# Designing a minibinder against YdaF

The target is the putative ribosomal N-acetyltransferase YdaF from Clostridia.

Target sequence: MSGEKSVVLTLVSGTDDEYIIKDLLGITLGRIFIIELNNKNKYCMLRIKFYKHKDNNYDYLFDTIQIMLMTLFKKMNLKKVNIVVDEEINIEPFMDLGLELEGFLQNNIIADGKQKSELIFGIDVISYEQVFFVKKLTLKGINIQLKILTPEYCEDMLEYCIRNKEHLRLFEPNRDESYYTLEYQRKNLIEDYKQFLNGRNVSFGIFKNDNLIGKVKISNIVMGVFRSGFIGYSIDKEHQGKGYMKEAVNIAINYAFNEMELHRIEASVLVDNIRSQRVLKACGFKELGINEKYLFINGKWQDHVTYYKLK

Starting binder sequence: MNKEMAKKKIRQMARLIKLLIRLSKQGNKKGAKITLKALKYSYKKNPYFIFSYISPKEFIYLLIKFILEN

Predicted structure:
């Protein structure tokens, strides 16, 4: 049930209703119990017992819930899922994945001579599909496709970062060695996905024939009277000069203007990055001016040219 | 689409308020505290998105309207 996730779910031998939650090192994090699975009503109620540490197993919970919902909604075509959990659980992963606190089972547990309650979270397939639809969003171009970069692409993203390290060094700030690890890339994609759900950014991978060849991100989104954001992008060295980045940027800005209802998108690029500036001009961006000493790159505060496009 | 999504988030907050009221009437103080935490989290997570499409006056109106629905 896992590949790029922080957990592995394993069915307990001899059962069809109990799973063990383990981290990637094989340490048991908890168990999942199927309380009811009703194919006639297309409904599942399950309990997650998370052995814990009082704080902060956000990533483990997030991934566990996501794997279970994908299995129940996509593979089993259910319409509704309820998840029962201890009252002291971290509720943030549940709410970030679109589940709603529906109720309580009051004093239904006795542990160590004390009564405890459980929370009931719920989500229907419509709400799941809204999140899943955005996750599965594929914006098709003539030569390439844009797909939302979810944590499932952490290995692809790591390989992309490694193979492009040298060619991007001149244009991007230095990265700590942890950047080039699977753990970092996975955490970064999880954080980007959380911000995407909140409308704060959108990160696309550029795909050609199902291979990740680049990325384009709209970030620093400020709504209200601004309705603005910033665009950044990169592409494999061997895929430069083929019009793919121009195509990708155009697709991304159309999405930002039409679906996100942004008014303005800005980009700032090194004055010496002529290739990137040509992409912006070809996409109809206008030059605003020089942003002196805008960003620290290769030991120096570097001048950038700022471009913008209005809806 | 985004205005409709903002309204859906307001409706979710209204349901949390209804749950909070029910738990308070039942004397379930722990349940009420957890529900209030969920409501605060929902608001902190969403005000950026909601107020991009819905004025504060309309927010209050919709919240009350949704609380009063069945």
């Amino acid at each position: 049930m896992s590949g790029e996730k922080s957990v592995v779910l394993t069915l307990v031998s001899g059962t069809d209703d109990e799973y063990i939650i383990k981290d990637l090192l094989g340490i048991t994090l908890g168990r999942i119990f199927i309380i009811e699975l009703n194919n006639k009503n297309k409904y599942c109620m399950l309990r997650i017992k998370f052995y814990k540490h009082k704080d902060n197993n956000y990533d483990y919970l997030f991934d566990t819930i996501q794997i279970m919902l994908m299995t129940l909604f996509k593979k089993m075509n259910l319409k509704k899922v309820n998840i029962v959990v201890d009252e002291e659980i971290n509720i943030e992963p549940f709410m970030d994945l679109g589940l709603e606190l529906e109720g309580f089972l009051q004093n239904n547990i006795i542990a160590d001579g004390k009564q405890k309650s459980e929370l009931i979270f719920g989500i229907d397939v419509i709400s799941y599909e809204q999140v899943f639809f955005v996750k599965k969003l594929t914006l098709k171009g003539i030569n390439i496709q844009l797909k939302i970069l979810t944590p499932e692409y952490c290995e692809d993203m790591l390989e992309y970062c490694i193979r492009n390290k040298e060619h991007l060094r001149l244009f991007e700030p230095n990265r700590d060695e942890s950047y080039y690890t699977l753990e970092y890339q996975r955490k970064n994609l999880i954080e980007d996905y959380k911000q995407f759900l909140n409308g704060r950014n959108v990160s696309f991978g550029i795909f050609k024939n199902d291979n990740l060849i680049g990325k384009v991100k709209i970030s620093n989104i400020v709504m209200g009277v601004f309705r603005s954001g910033f665009i950044g992008y990169s592409i494999d060295k061997e895929h430069q000069g083929k019009g793919y980045m121009k195509e990708a940027v155009n697709i991304a800005i159309n999405y930002a203007f039409n679906e996100m209802e942004l008014h303005r998108i800005e980009a700032s690029v090194l004055v010496d990055n002529i290739r990137s500036q040509r992409v912006l001009k070809a996409c109809g961006f206008k030059e605003l001016g020089i942003n002196e000493k805008y960003l620290f790159i290769n030991g120096k505060w570097q001048d950038h040219v700022t471009y913008y496009k209005l809806k | 689409m985004n205005k409709e999504m903002a309204k859906k988030k307001i409706r979710q907050m209204a349901r949390l308020i209804k749950l909070l009221i029910r738990l308070s009437k039942q004397g379930n103080k722990k349940g009420a505290k957890i529900t209030l935490k969920a409501l605060k989290y929902s608001y902190k997570k969403n005000p950026y998105f909601i107020f991009s499409y819905i004025s504060p006056k309309e927010f209050i109106y919709l919240l009350i309207k949704f609380i009063l629905e069945n």

All structures and effects of mutations described here are computational predictions, not measurements.

## Variant 1: L23I

Predicted binding improves after L23I. In the binder's first helix, Leu23 rests against target Phe104. Isoleucine keeps this contact and also reaches target Gln106. The two side chains are equally large and both hydrophobic, so the gain probably comes from shape, with isoleucine branching closer to the backbone. This variant becomes the parent sequence, on which further mutations are made.

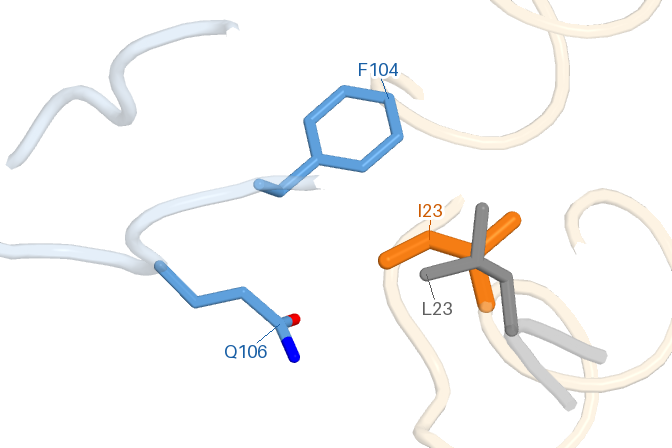
L23I beside target Phe104 and Gln106, with the old side chain in gray, the new one in orange and target residues in blue. Only one of the repeated predictions is pictured each time, with dashes for its possible hydrogen bonds; only those that persist from model to model count as bonds in the text.

## Variant 2: I23L and I34L

Together, I23L and I34L make for a much weaker predicted binder. The restored Leu23 only grazes target Phe104 and misses Gln106. In the second helix, Ile34 lies against target Glu87 and Leu119, whereas Leu34 trades Glu87 for Phe104. Among other rearrangements, binder Gln26 loses its hydrogen bond to target Gln106.

Undoing L23I presumably accounts for some of the loss, but the share due to I34L is uncertain. The parent sequence is retained.

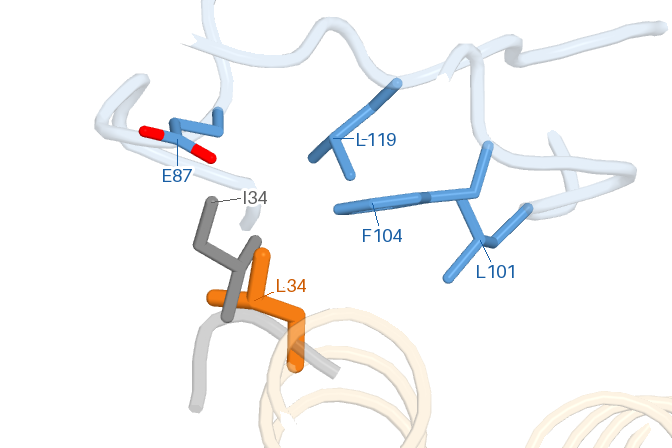
I34L with target Glu87, Leu101, Phe104 and Leu119.

## Variant 3: I34P

I34P is predicted to weaken binding severely. The variant has no reliable placement on the target, so its contacts cannot be compared with those of Ile34. Proline lacks the backbone amide hydrogen needed for helical hydrogen bonding. It may therefore distort the second helix as well as remove the packing against target Glu87 and Leu119. Ile34 stays.

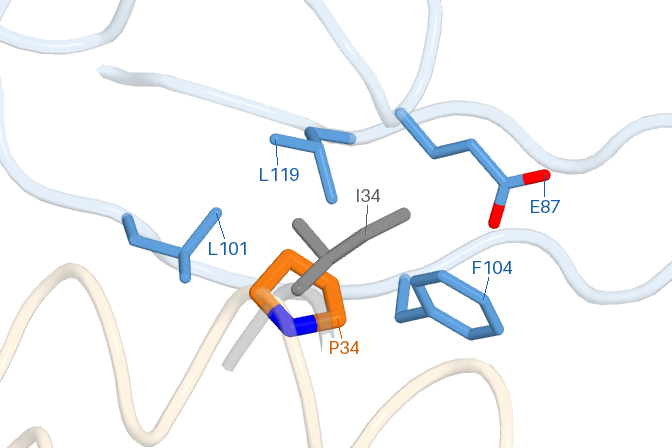
I34P with target Glu87, Leu101, Phe104 and Leu119.

## Variant 4: L19A

With L19A, computed binding deteriorates sharply relative to the parent sequence. Leu19, in the first helix, covers Leu101, Gly103 and Phe104 on a target strand. Alanine makes no lasting contact there, probably because a methyl group cannot span the gap. Binder Ile23 and Gln26 also lose hold of target Gln106, although binder Asn28 now touches it. The mutation is discarded.

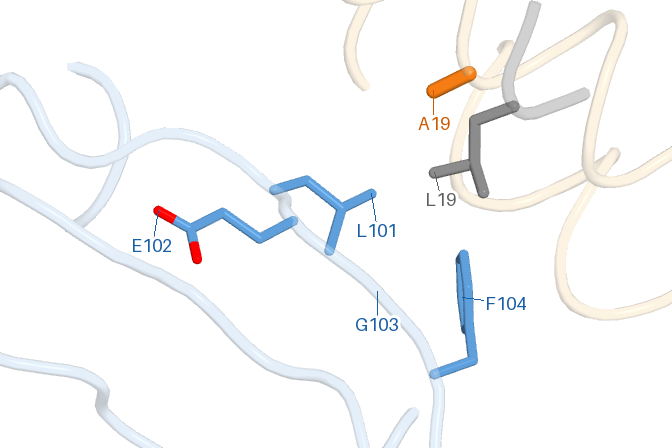
L19A beside the target segment from Leu101 to Phe104.

## Variant 5: R15Q and T35E

The pair R15Q and T35E appears highly detrimental to predicted binding, and the complex can no longer be modelled with confidence. In the parent sequence, Arg15 of the first helix forms a salt bridge with target Glu100, while Thr35 of the second just brushes target Leu101 and Phe104.

Neutral glutamine cannot supply the salt bridge, and glutamate would bring a charge close to hydrophobic side chains. Either could be responsible, and neither is kept.

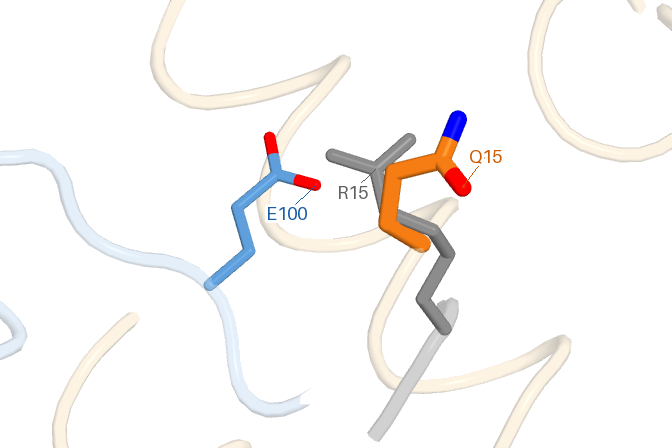
R15Q with target Glu100.

## Variant 6: N2Y

Predicted binding is essentially unchanged after N2Y. Asn2, at the start of the first helix, has no consistent partner on the target in the parent sequence. The larger tyrosine reaches target Glu259 and Met260, yet this added contact brings no evident benefit. The parent sequence keeps Asn2.

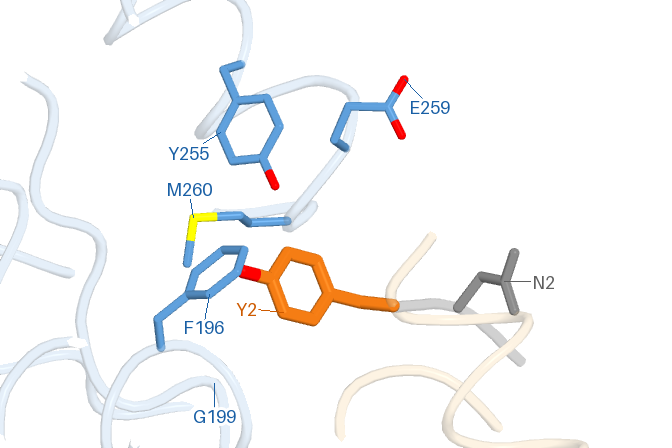
N2Y with target Phe196, Gly199, Tyr255, Glu259 and Met260.

## Variant 7: S52R

S52R yields a binder of about the same predicted strength. Ser52, in the second helix, touches target Met223, while arginine lies against target Met260 instead. Its positive charge finds no salt bridge, and one contact seems simply to replace another. The mutation is not adopted.

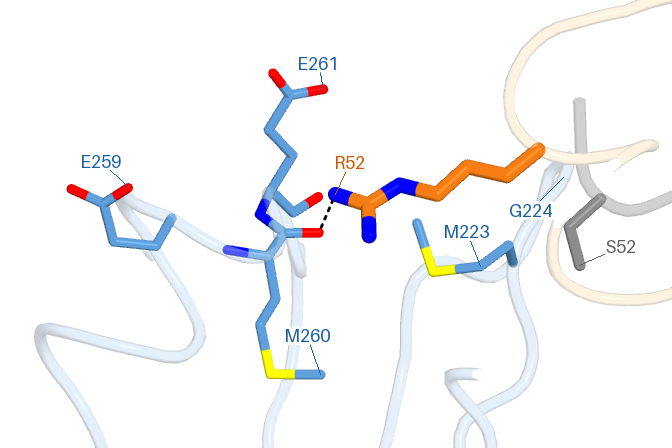
S52R with target Met223, Gly224, Glu259, Met260 and Glu261.

## Variant 8: M5R

M5R is predicted to leave binding much as it was. Met5, early in the first helix, rests on target Gln130, and arginine makes no persistent contact in its place. The methionine contact therefore seems to contribute little. The parent sequence stands.

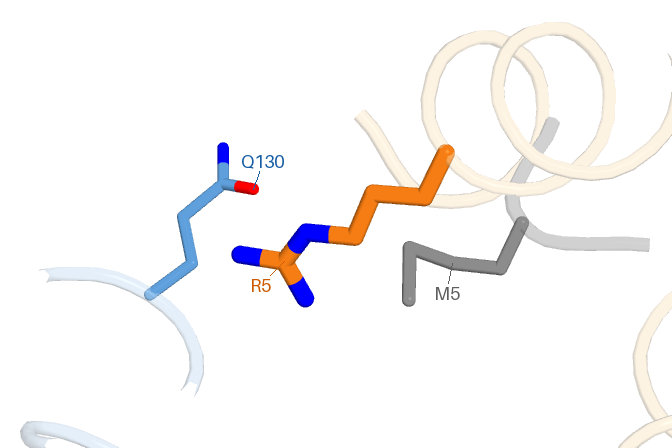
M5R with target Gln130.

## Variant 9: Q12N and A38W

With Q12N and A38W, modelled binding falls far below that of the parent sequence. In the first helix, Gln12 scarcely reaches target Glu100, whereas Asn12 forms a hydrogen bond with it. In the second, Ala38 sits against target Met95, whereas tryptophan spreads across Ile91, Phe94, Met95, Glu100, Leu101 and Phe121.

The binder shifts on the target, however. Its Lys8 loses a hydrogen bond to target Gln130, and its Ile34 and Tyr41 leave target Glu87 and Glu92, respectively. Crowding by the large ring is a plausible cause, though this variant cannot separate the two mutations. Both are dropped.

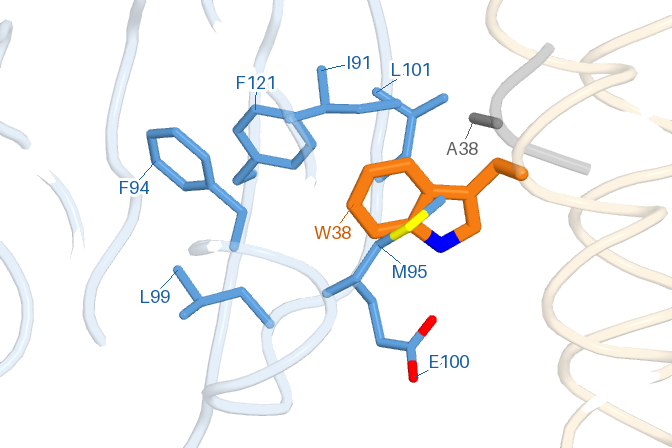
A38W with target Ile91, Phe94, Met95, Leu99, Glu100, Leu101 and Phe121.

## Variant 10: M5Q

M5Q appears to be of little consequence for predicted binding. Like arginine, glutamine fails to maintain the contact between binder Met5 and target Gln130. A charged and a neutral polar replacement are thus both tolerated, which suggests that this position is peripheral. Met5 remains.

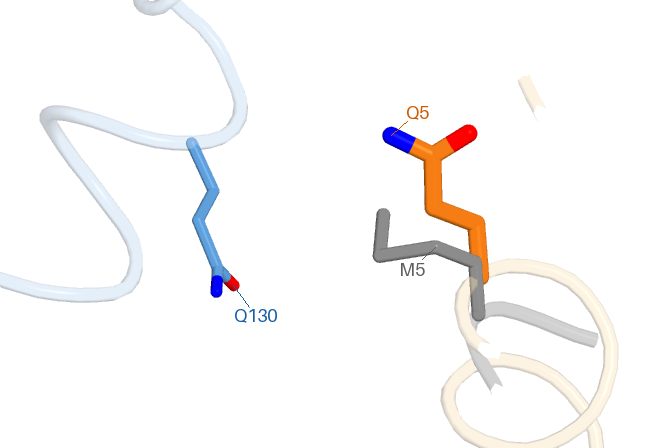
M5Q with target Gln130.

## Variant 11: M1S

Computed binding improves after M1S. Met1, at the binder's amino terminus, touches target Leu197, while the small, polar serine has no stable partner. The loss of a hydrophobic contact does not explain the gain. This variant, carrying M1S and L23I, becomes the parent sequence.

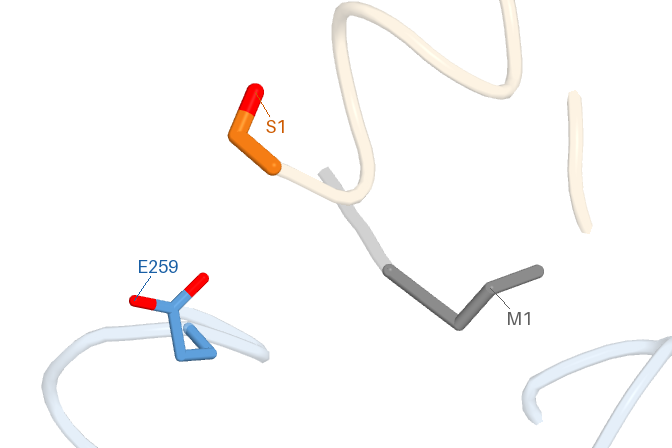
M1S with target Glu259, the old binder superimposed on the new pose.

## Variant 12: A38I

A38I makes for a far poorer predicted binder. Alanine touches only target Met95, and isoleucine adds Ile91, Leu101 and Phe121. Meanwhile, binder Tyr41 takes over from Lys37 against target Ile91, and binder Lys45 loses its salt bridge to target Asp96.

Here the loss can be assigned to position 38 alone. As with tryptophan, a larger side chain touches more of the target while contacts elsewhere along the helix give way. The likely reason is that alanine lets the helix sit close to the target. Ala38 is retained.

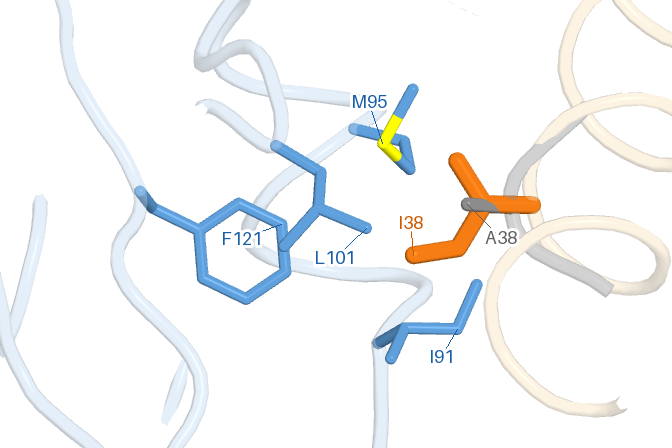
A38I with target Ile91, Met95, Leu101 and Phe121, the old binder superimposed on the new pose.

## Variant 13: P47K and Y48E

P47K and Y48E together are predicted to strengthen binding. Both lie in the second helix. Neither Pro47 nor Lys47 engages the target steadily. Tyr48 lies against target Arg200 and donates or accepts a hydrogen bond at the backbone of target Ile221, and glutamate gives up both interactions.

The contacts offer no explanation for the gain. Replacing proline may favor the helix, but neither mutation is tested alone. Both enter the parent sequence.

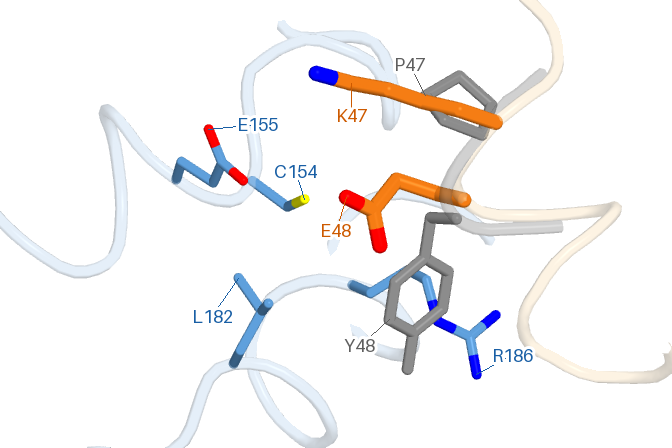
P47K and Y48E with target Cys154, Glu155, Leu182 and Arg186, the old binder superimposed on the new pose.

## Variant 14: I23R

Under I23R, expected binding declines steeply from that of the parent sequence. Arginine still touches target Phe104 but, like leucine, misses Gln106. Binder Gln26 also loses its hydrogen bond to target Gln106, and binder Lys30 its salt bridge to target Glu88. A long, charged side chain probably fits this site less well than compact isoleucine. Ile23 is kept.

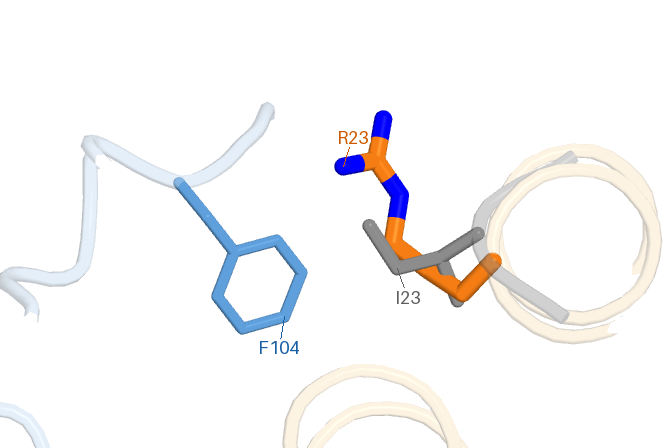
I23R with target Phe104, the old binder superimposed on the new pose.

## What the predictions favor

The best design is variant 13, which carries M1S, L23I, P47K and Y48E. It has a confidently modelled interface and is predicted to bind far better than the starting binder.

Final sequence: SNKEMAKKKIRQMARLIKLLIRISKQGNKKGAKITLKALKYSYKKNKEFIFSYISPKEFIYLLIKFILEN

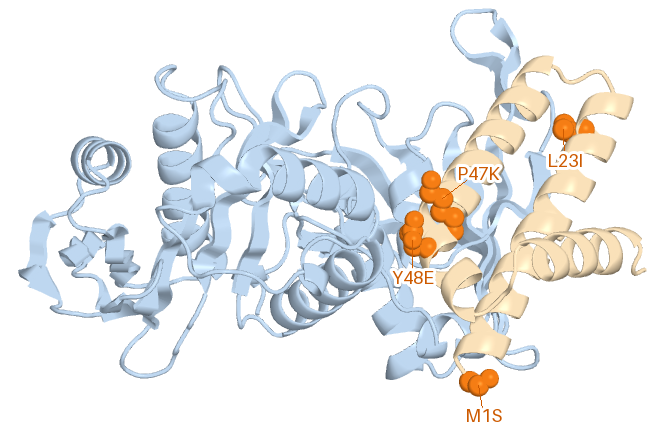
The final complex, with the target in pale blue, the binder in pale orange and side chains that differ from the start as orange spheres.

The predictions favor closely fitted hydrophobic side chains at the center of the interface. Binder Leu19 covers target Leu101, Gly103 and Phe104, and Ile23 spans Phe104 and Gln106. On the second helix, Ile34 meets target Glu87 and Leu119, and a small Ala38 faces Met95.

Around this center, positive binder side chains pair with target acids: Arg15 with Glu100, Lys30 with Glu87 and Glu88, and Lys45 with Asp96. Hydrogen bonds join binder Gln26 and Asn28 to target Gln106, Lys8 to Gln130, and Tyr41 to Asp96. Most of these polar contacts are supported by the modelled structure alone. Binder positions 2, 5 and 52 tolerate the replacements tried, and the contacts made by Met1 and Tyr48 appear dispensable.

The predictions argue against alanine at binder position 19, arginine at 23, proline at 34 and added bulk at 38, as well as the paired mutations I23L with I34L and R15Q with T35E. On this target, a side chain that preserves its neighbors' contacts appears more valuable than one that simply touches more surface.